We began with a 71-residue minibinder, modelled with two of its helices lying against a largely helical stretch of its target, the sigma24 homolog of the DNA-directed RNA polymerase specialized sigma subunit from Eubacteriales.

The target sequence: MEDKELIYKIQHGNKELLEILIEKYYDDIYRFCYYKTGNSSLSYDLTQETFLKLIKYIGTYKHRGKFKSYLITISMNVCNTYFDENKVELEELDDNQTYKENDSNELSRIEQKNSIDKALKELPEKQKEVIILKYYEDLKIKDISKILDEKVPTIKSRLKQGIEKLSRYLGKEDF

The starting binder: MSRKERELERAVAAFRREAKEAIARLKAEGDLERAVRVFFEAMRGISAMRARFDRTGDPSPLPPPRSWPRR

Predicted complex (target, then binder):
């Protein structure tokens, strides 16, 4: 079922269909929160908050583009609100949580997660954001421009710089 | 490790090797954006192979995406 049709039915009484939207986009939102926070527990909490806000506001959603872009916008706002209320804690969490998240006994999967995380950690935050939105979330530049409230040339410049830095990592490091 | 687990790891290693070769070629051509795309496509493909194996026990390889440069 297409997102448009699914949302229309939810808005007209079939609220049980929200579970389908949540399942469809859960991993995308969790991944976005994870790359914003670097913390799996916090990312779980912010993902839940994102979907709670979706449930609250979906009744007035007006289709102006892809639903995924709308949902990422909610998630960005949820993350930004958290950061504004907890700036000092964010810096401490980033340092501490690397230790706590490495208790999987699947060595190959740990190595893959670490490669992506390591490649992205060297990027300045604004470059990491656009790289994640473009290549992990597969959003178009105009959608990224709206989500971040930044002009298209700024998004393109950040993508170029992020690509250059990431490509140097990919040439030097084993992934 | 079981026989099917070894088969999975060989499939993952081959897929990763294809990605590394494609990335190296794209970087040599100066096409850094496509090199970054191949990286994320590779990570998604490896994750998909592992998830399918966990769910079904199927260790079958995935072919490299057609968008990757050929040798």
């Amino acid at each position: 079922m297409e997102d448009k049709e699914l949302i229309y039915k939810i808005q007209h009484g079939n609220k049980e269909l929200l579970e389908i939207l949540i399942e469809k986009y859960y991993d995308d939102i969790y991944r976005f929160c994870y790359y914003k926070t670097g913390n799996s527990s916090l990312s779980y909490d912010l993902t839940q908050e994102t979907f709670l806000k979706l449930i609250k506001y979906i009744g007035t959603y007006k289709h102006r583009g892809k639903f995924k872009s709308y949902l990422i916008t909610i998630s960005m706002n949820v993350c930004n609100t958290y950061f504004d209320e907890n700036k000092v804690e964010l810096e401490e969490l980033d340092d501490n949580q690397t230790y706590k998240e490495n208790d999987s006994n699947e060595l190959s999967r740990i190595e893959q997660k670490n490669s992506i995380d390591k490649a992205l950690k060297e990027l300045p935050e604004k470059q990491k954001e656009v790289i994640i939105l473009k290549y992990y979330e597969d959003l178009k530049i105009k959608d990224i421009s709206k989500i971040l409230d930044e002009k298209v040339p700024t998004i393109k410049s950040r993508l170029k710089q992020g690509i250059e830095k990431l490509s140097r990592y990919l040439g030097k490091e084993d992934f | 490790m079981s026989r099917k687990e070894r088969e999975l790891e060989r499939a993952v290693a081959a897929f990763r090797r294809e990605a590394k070769e494609a990335i190296a070629r794209l970087k040599a051509e100066g096409d850094l954006e496509r090199a970054v795309r191949v990286f994320f496509e590779a990570m998604r493909g490896i994750s998909a192979m592992r998830a399918r194996f966990d769910r079904t026990g199927d260790p079958s390889p995935l072919p490299p995406p057609r968008s990757w440069p050929r040798r």

Every structure and outcome here was computed rather than measured, with the effect of each swap inferred from how a prediction model rated the interface.

From the binder's first helix, R16, K20, I23 and K27 reached the target's S167, L170, D174 and F175. From the second, V36, F39, F40 and M43 covered a greasy surface that included the target's I116, I131, Y135 and L166, with L32, E33, R37 and R44 around them. Each candidate carried one swap and was compared with the baseline, the best design up to that point.

A quick pass on K27S suggested that it hurt binding. The lysine, on the first helix, had rested against the target's S167 and hydrogen-bonded to its backbone. Serine only grazed the target's I163, and the binder settled into a different pose. It was probably too short to bridge the gap.

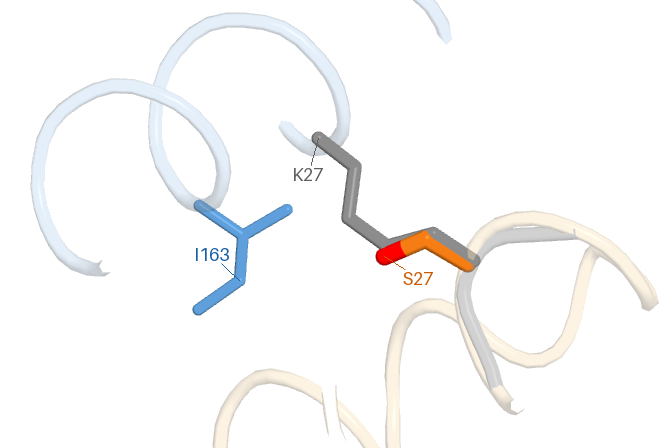
K27S near target I163, with the old binder laid onto the new pose, the old side chain in gray, the new one in orange and target residues in blue. Throughout, dashed lines are the polar contacts of just the one model drawn; only those that persist from model to model count as bonds in the text.

The F40Y mutant was expected to bind less avidly than the baseline. On the second helix, F40 had nestled among the target's I131, Y135, Y136 and L166. With tyrosine, the model could not place the binder reliably. Burying an extra hydroxyl in such greasy surroundings may have been costly.

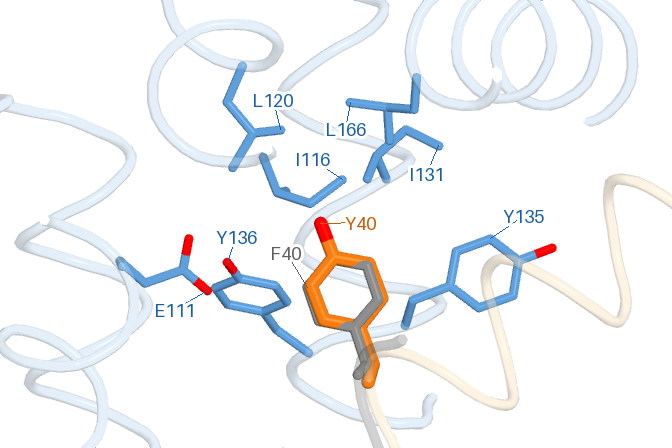
F40Y among target I131, Y135, Y136 and L166.

Under R37L, the predicted interface became weaker. This second-helix arginine had leaned on the target's Y135, close to the like charge of the target's K134. Leucine removed that potential repulsion, yet the binder's placement became uncertain.

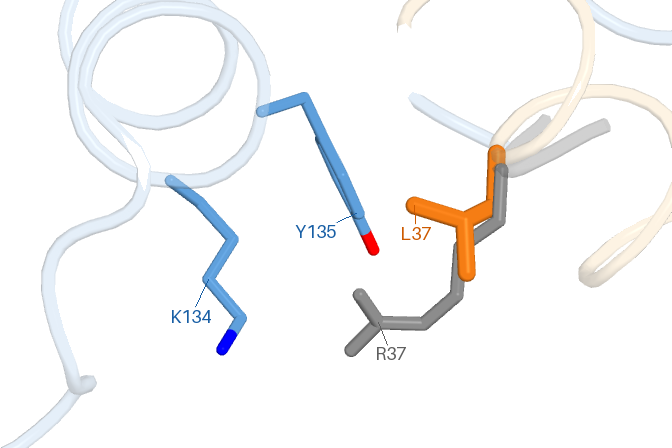
R37L beside target K134 and Y135.

R37Y left the binder's modelled hold looser than the baseline's. An aromatic ring might have suited the target's Y135, but again no dependable pose emerged. Since both neutral replacements lost ground, arginine's long reach along that tyrosine perhaps outweighed the nearby charge.

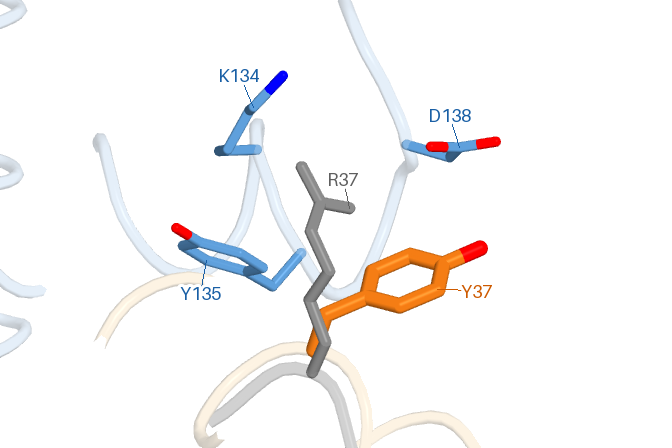
R37Y with target K134, Y135 and D138.

For R44Y, the computed binding verdict was unfavorable. Farther along the second helix, R44 had donated a hydrogen bond to the backbone of the target's Y135. Tyrosine left the pose in doubt, possibly because a stiff, neutral ring was a poor substitute for a flexible, positive donor.

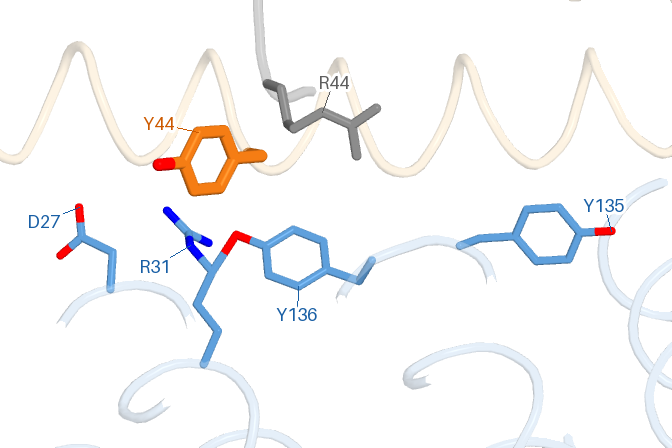
R44Y with target D27, R31, Y135 and Y136.

On a first computed look, L32S seemed to help binding. Near the start of the second helix, leucine had lain against the target's E164 and S167. Serine hydrogen-bonded to S167 instead, while the binder's K27 stopped resting on that residue but kept its backbone bond. A small polar group apparently suited this polar edge, and we carried L32S into the baseline.

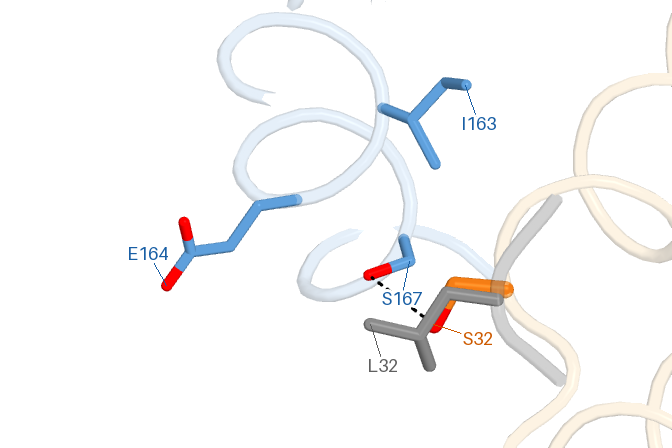
L32S near target I163, E164 and S167.

The K27Y mutant was predicted to bind far less avidly than that baseline. Where lysine had bonded to the backbone of the target's S167, tyrosine gave no trustworthy arrangement. Together with the serine result, this suggested that the position needed flexibility or charge as well as reach.

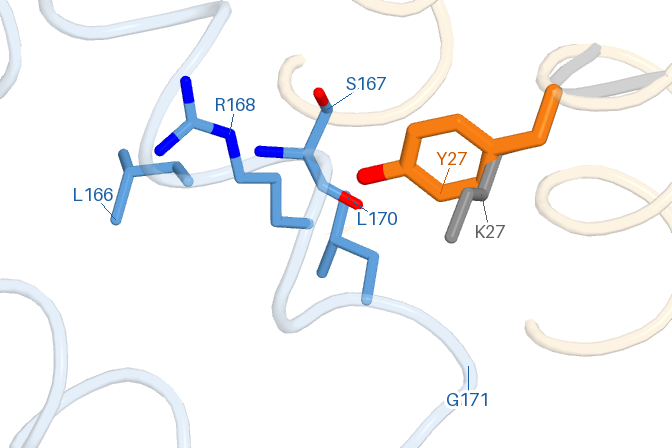
K27Y laid onto the earlier design's pose, near target S167, R168, L170 and G171.

With F39W, the modelled interface grew weaker. In the middle of the second helix, F39 had touched the target's I116, L170 and F175. Tryptophan kept these and added S115, A119 and L166, and other binder residues gained contacts too. However, the binder's S32 lost its bond to target S167, and its E33 no longer lay against target Y135. The larger ring may have bought local contact at the expense of the fit elsewhere.

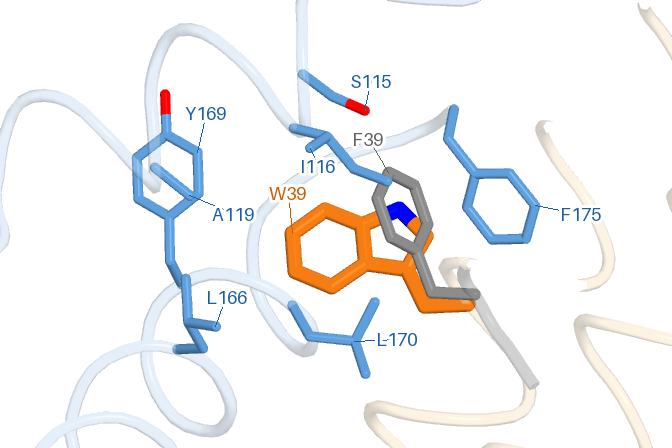
F39W among target S115, I116, A119, L166, L170 and F175.

S32T loosened the predicted hold relative to the baseline. Threonine still touched the target's S167, but serine's hydrogen bond was gone. Its extra methyl group may have turned the hydroxyl away, leaving plain contact much as leucine had.

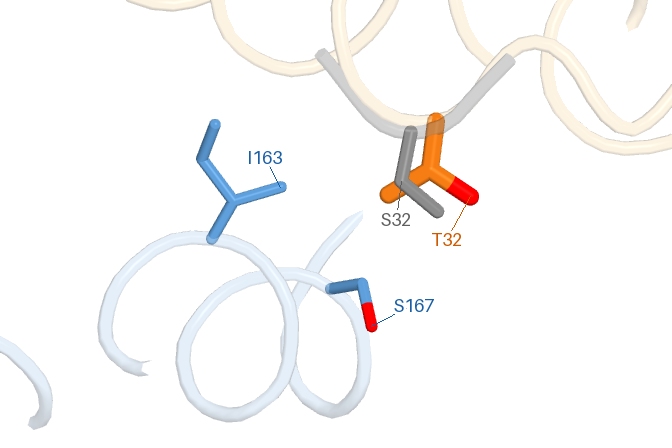
S32T beside target I163 and S167.

Looking at R16Y, the predicted verdict was neutral. On the first helix, arginine had rested against the target's F175. Tyrosine merely brushed F175 and S115, and the binder's E33 lost its close contact with target Y135. Those losses apparently mattered little, and the baseline kept R16.

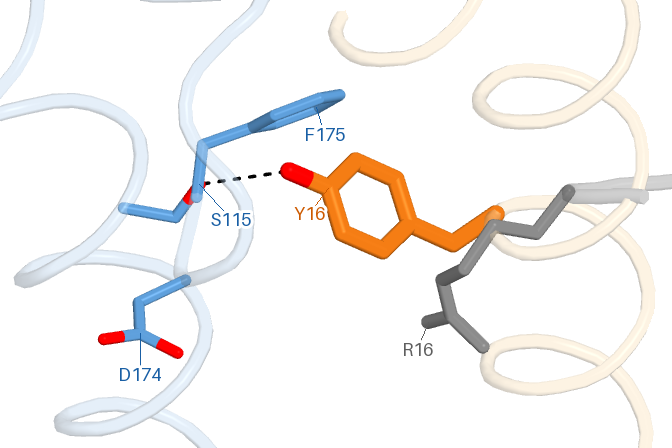
R16Y near target S115, D174 and F175.

A quick computed pass had K20W hurting binding. A turn along the same helix, K20 had formed a salt bridge with the target's D174 and lain against F175. Tryptophan moved over to the target's G171 and K172. That contact was presumably poor compensation for a positive side chain at the target's acidic tail.

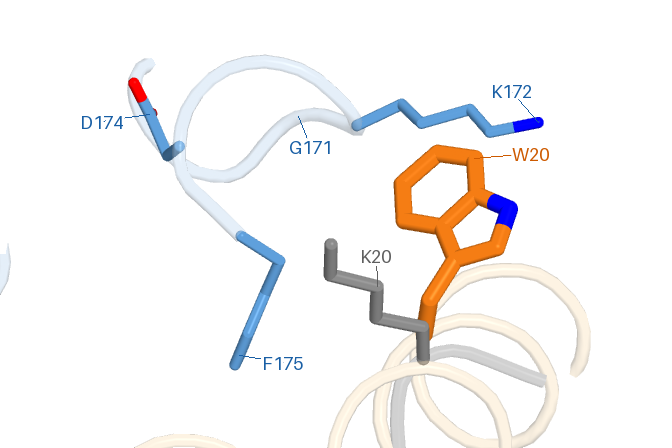
K20W with target G171, K172, D174 and F175.

The F39L mutant was expected to bind about as well as the baseline. Leucine met the same target residues, I116, L170 and F175, while the binder's A19, F40 and R44 picked up contacts with target F175, I132 and Y136, respectively. The pocket seemed to need a greasy occupant but not necessarily a ring. With no clear gain, F39 stayed.

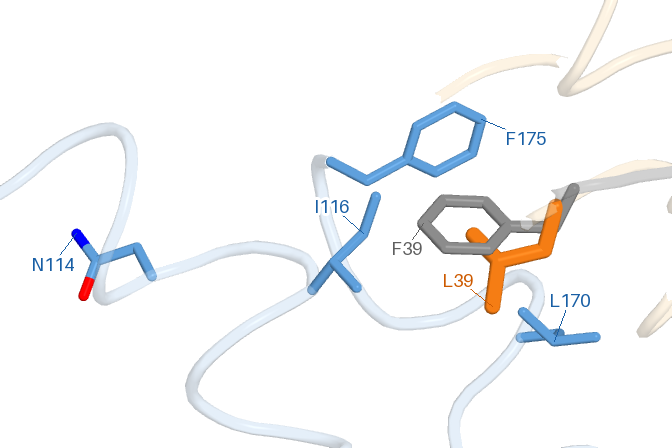
F39L among target I116, L170 and F175.

Under F40L, the predicted interface became much weaker. Phenylalanine had sat against the target's I131, Y135 and Y136, and with leucine the model lost confidence in the binder's position. Unlike its neighbor, this site seemed to need the breadth of a flat ring against the tyrosines.

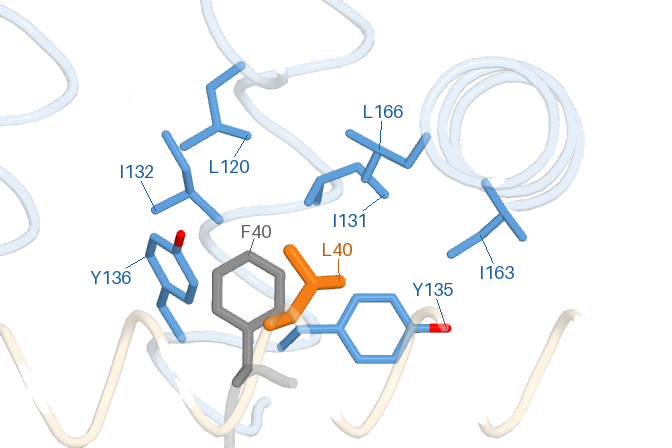
F40L among target I131, I132, Y135 and Y136.

K27R left the modelled hold tighter than the baseline's. Arginine kept lysine's bond to the backbone of the target's S167, added one to its side chain, and lay along S167, L170 and G171. Its length and broad, positive tip probably supplied what serine and tyrosine could not. K27R joined L32S in the baseline.

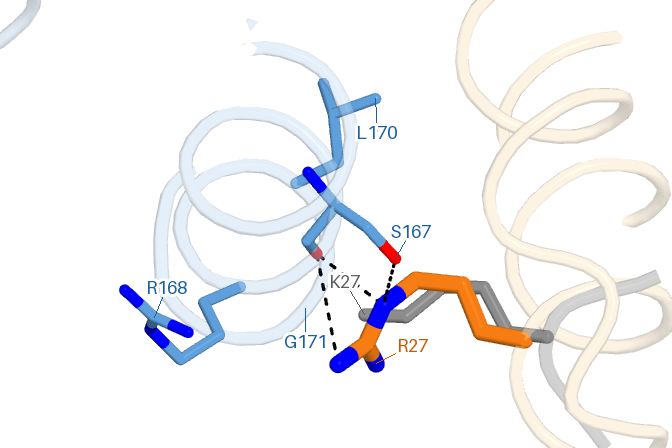
K27R with target S167, R168, L170 and G171.

For F39W on this updated baseline, the computed verdict was strongly unfavorable. Tryptophan reached the target's S115, L166 and Y169 but gave up phenylalanine's contact with A119. The binder's R27 no longer rested on target S167 and G171, and its V36 came away from target Y135. As before, the bulky ring appeared to unseat other parts of the interface.

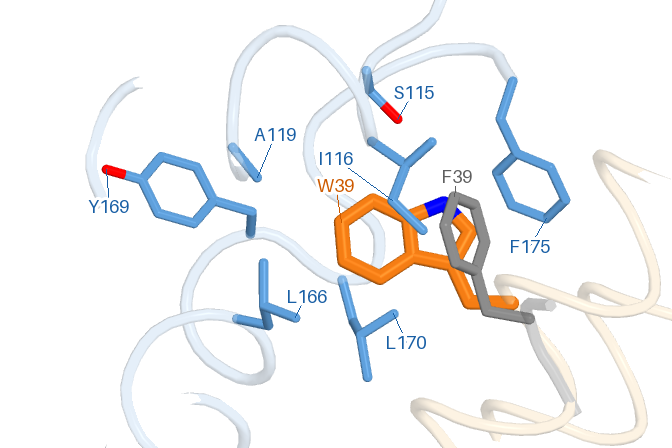
F39W among target S115, I116, L166, Y169, L170 and F175.

At first pass, R44K appeared to help predicted binding. Arginine had bonded to the backbone of the target's Y135 and touched Y136. Lysine preserved both, bonded to the backbone of Y136 as well, and formed a salt bridge with the target's D138. Its compact charged tip seemed to fit this cluster of oxygens better, and R44K entered the baseline.

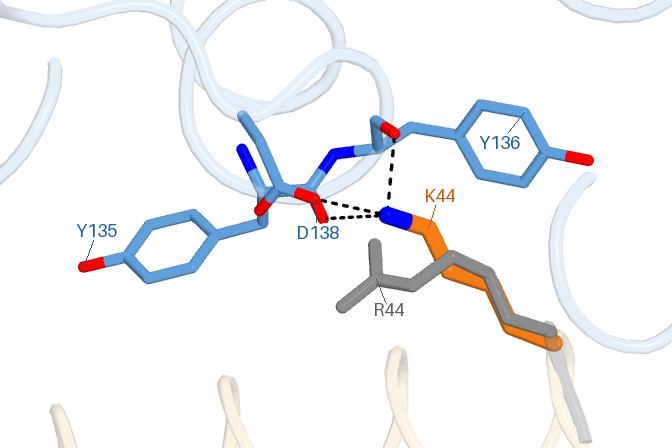
R44K with target Y135, Y136 and D138.

The K20R mutant was predicted to bind much as the baseline did. Like lysine, arginine rested on the target's F175 and bonded to its backbone, but it lost the salt bridge to D174. That bridge therefore looked dispensable while a long, positive side chain still held F175. The baseline retained K20.

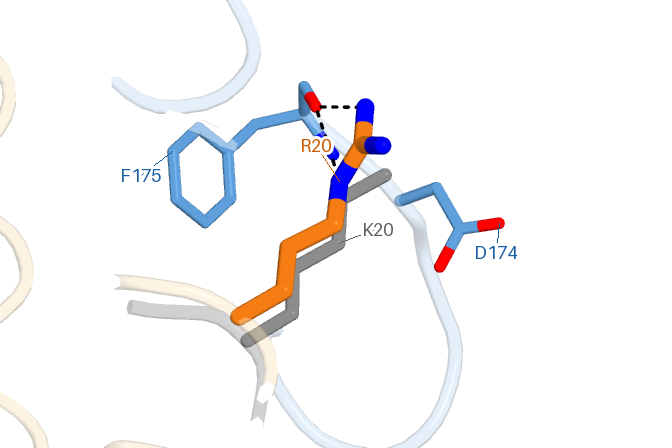
K20R beside target D174 and F175.

Under F40S, the modelled interface became far weaker. Serine bonded to the backbone of the target's Y135 and still touched both tyrosines, but lost phenylalanine's contacts with I116 and I131. Elsewhere, the binder's M1 met target N105, and its R50 approached the like charge of target R109. A hydrogen bond was probably little return for emptying a hydrophobic pocket.

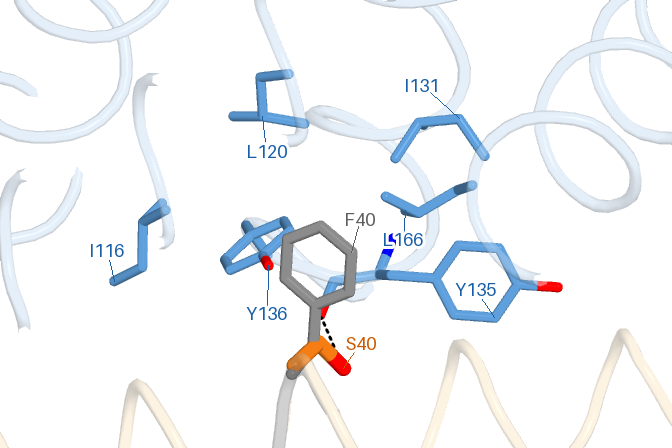
F40S among target I116, I131, Y135 and Y136.

The best design overall thus carried L32S, K27R and R44K. Its predicted binding was far better than the starting design's, and the model was confident in its interface.

The final binder: MSRKERELERAVAAFRREAKEAIARLRAEGDSERAVRVFFEAMKGISAMRARFDRTGDPSPLPPPRSWPRR

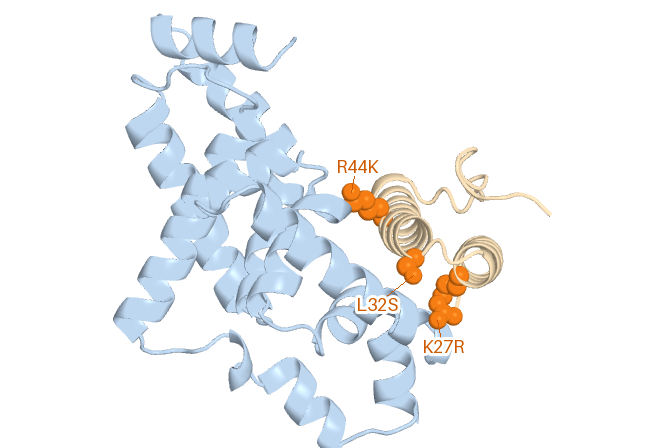
The whole final complex, with the target in pale blue, the binder in pale orange and the side chains that differ from the start as orange spheres.

So what did this target want? The predictions favored a closely fitted hydrophobic center. Binder position 40 needed phenylalanine against the target's I116, I131, Y135 and Y136, with tyrosine, leucine and serine all faring worse. Position 39 accepted phenylalanine or leucine against target I116, L170 and F175. The binder's I23, V36 and M43 completed that center and its E33 bonded to target Y135, though none of these was varied.

Around the rim, the predictions favored well-placed hydrogen-bond donors: arginine at 27 and serine at 32 for the target's S167, lysine at 44 for the Y135 and Y136 backbone and D138, and lysine or arginine at 20 for F175. Arginine was worth keeping at 37 despite the nearby target K134, while 16 tolerated tyrosine. The swaps they argued against were tryptophan at 39, leucine at 37, leucine or threonine at 32, serine at 27, and aromatic rings in place of the positive side chains at 20, 27, 37 and 44.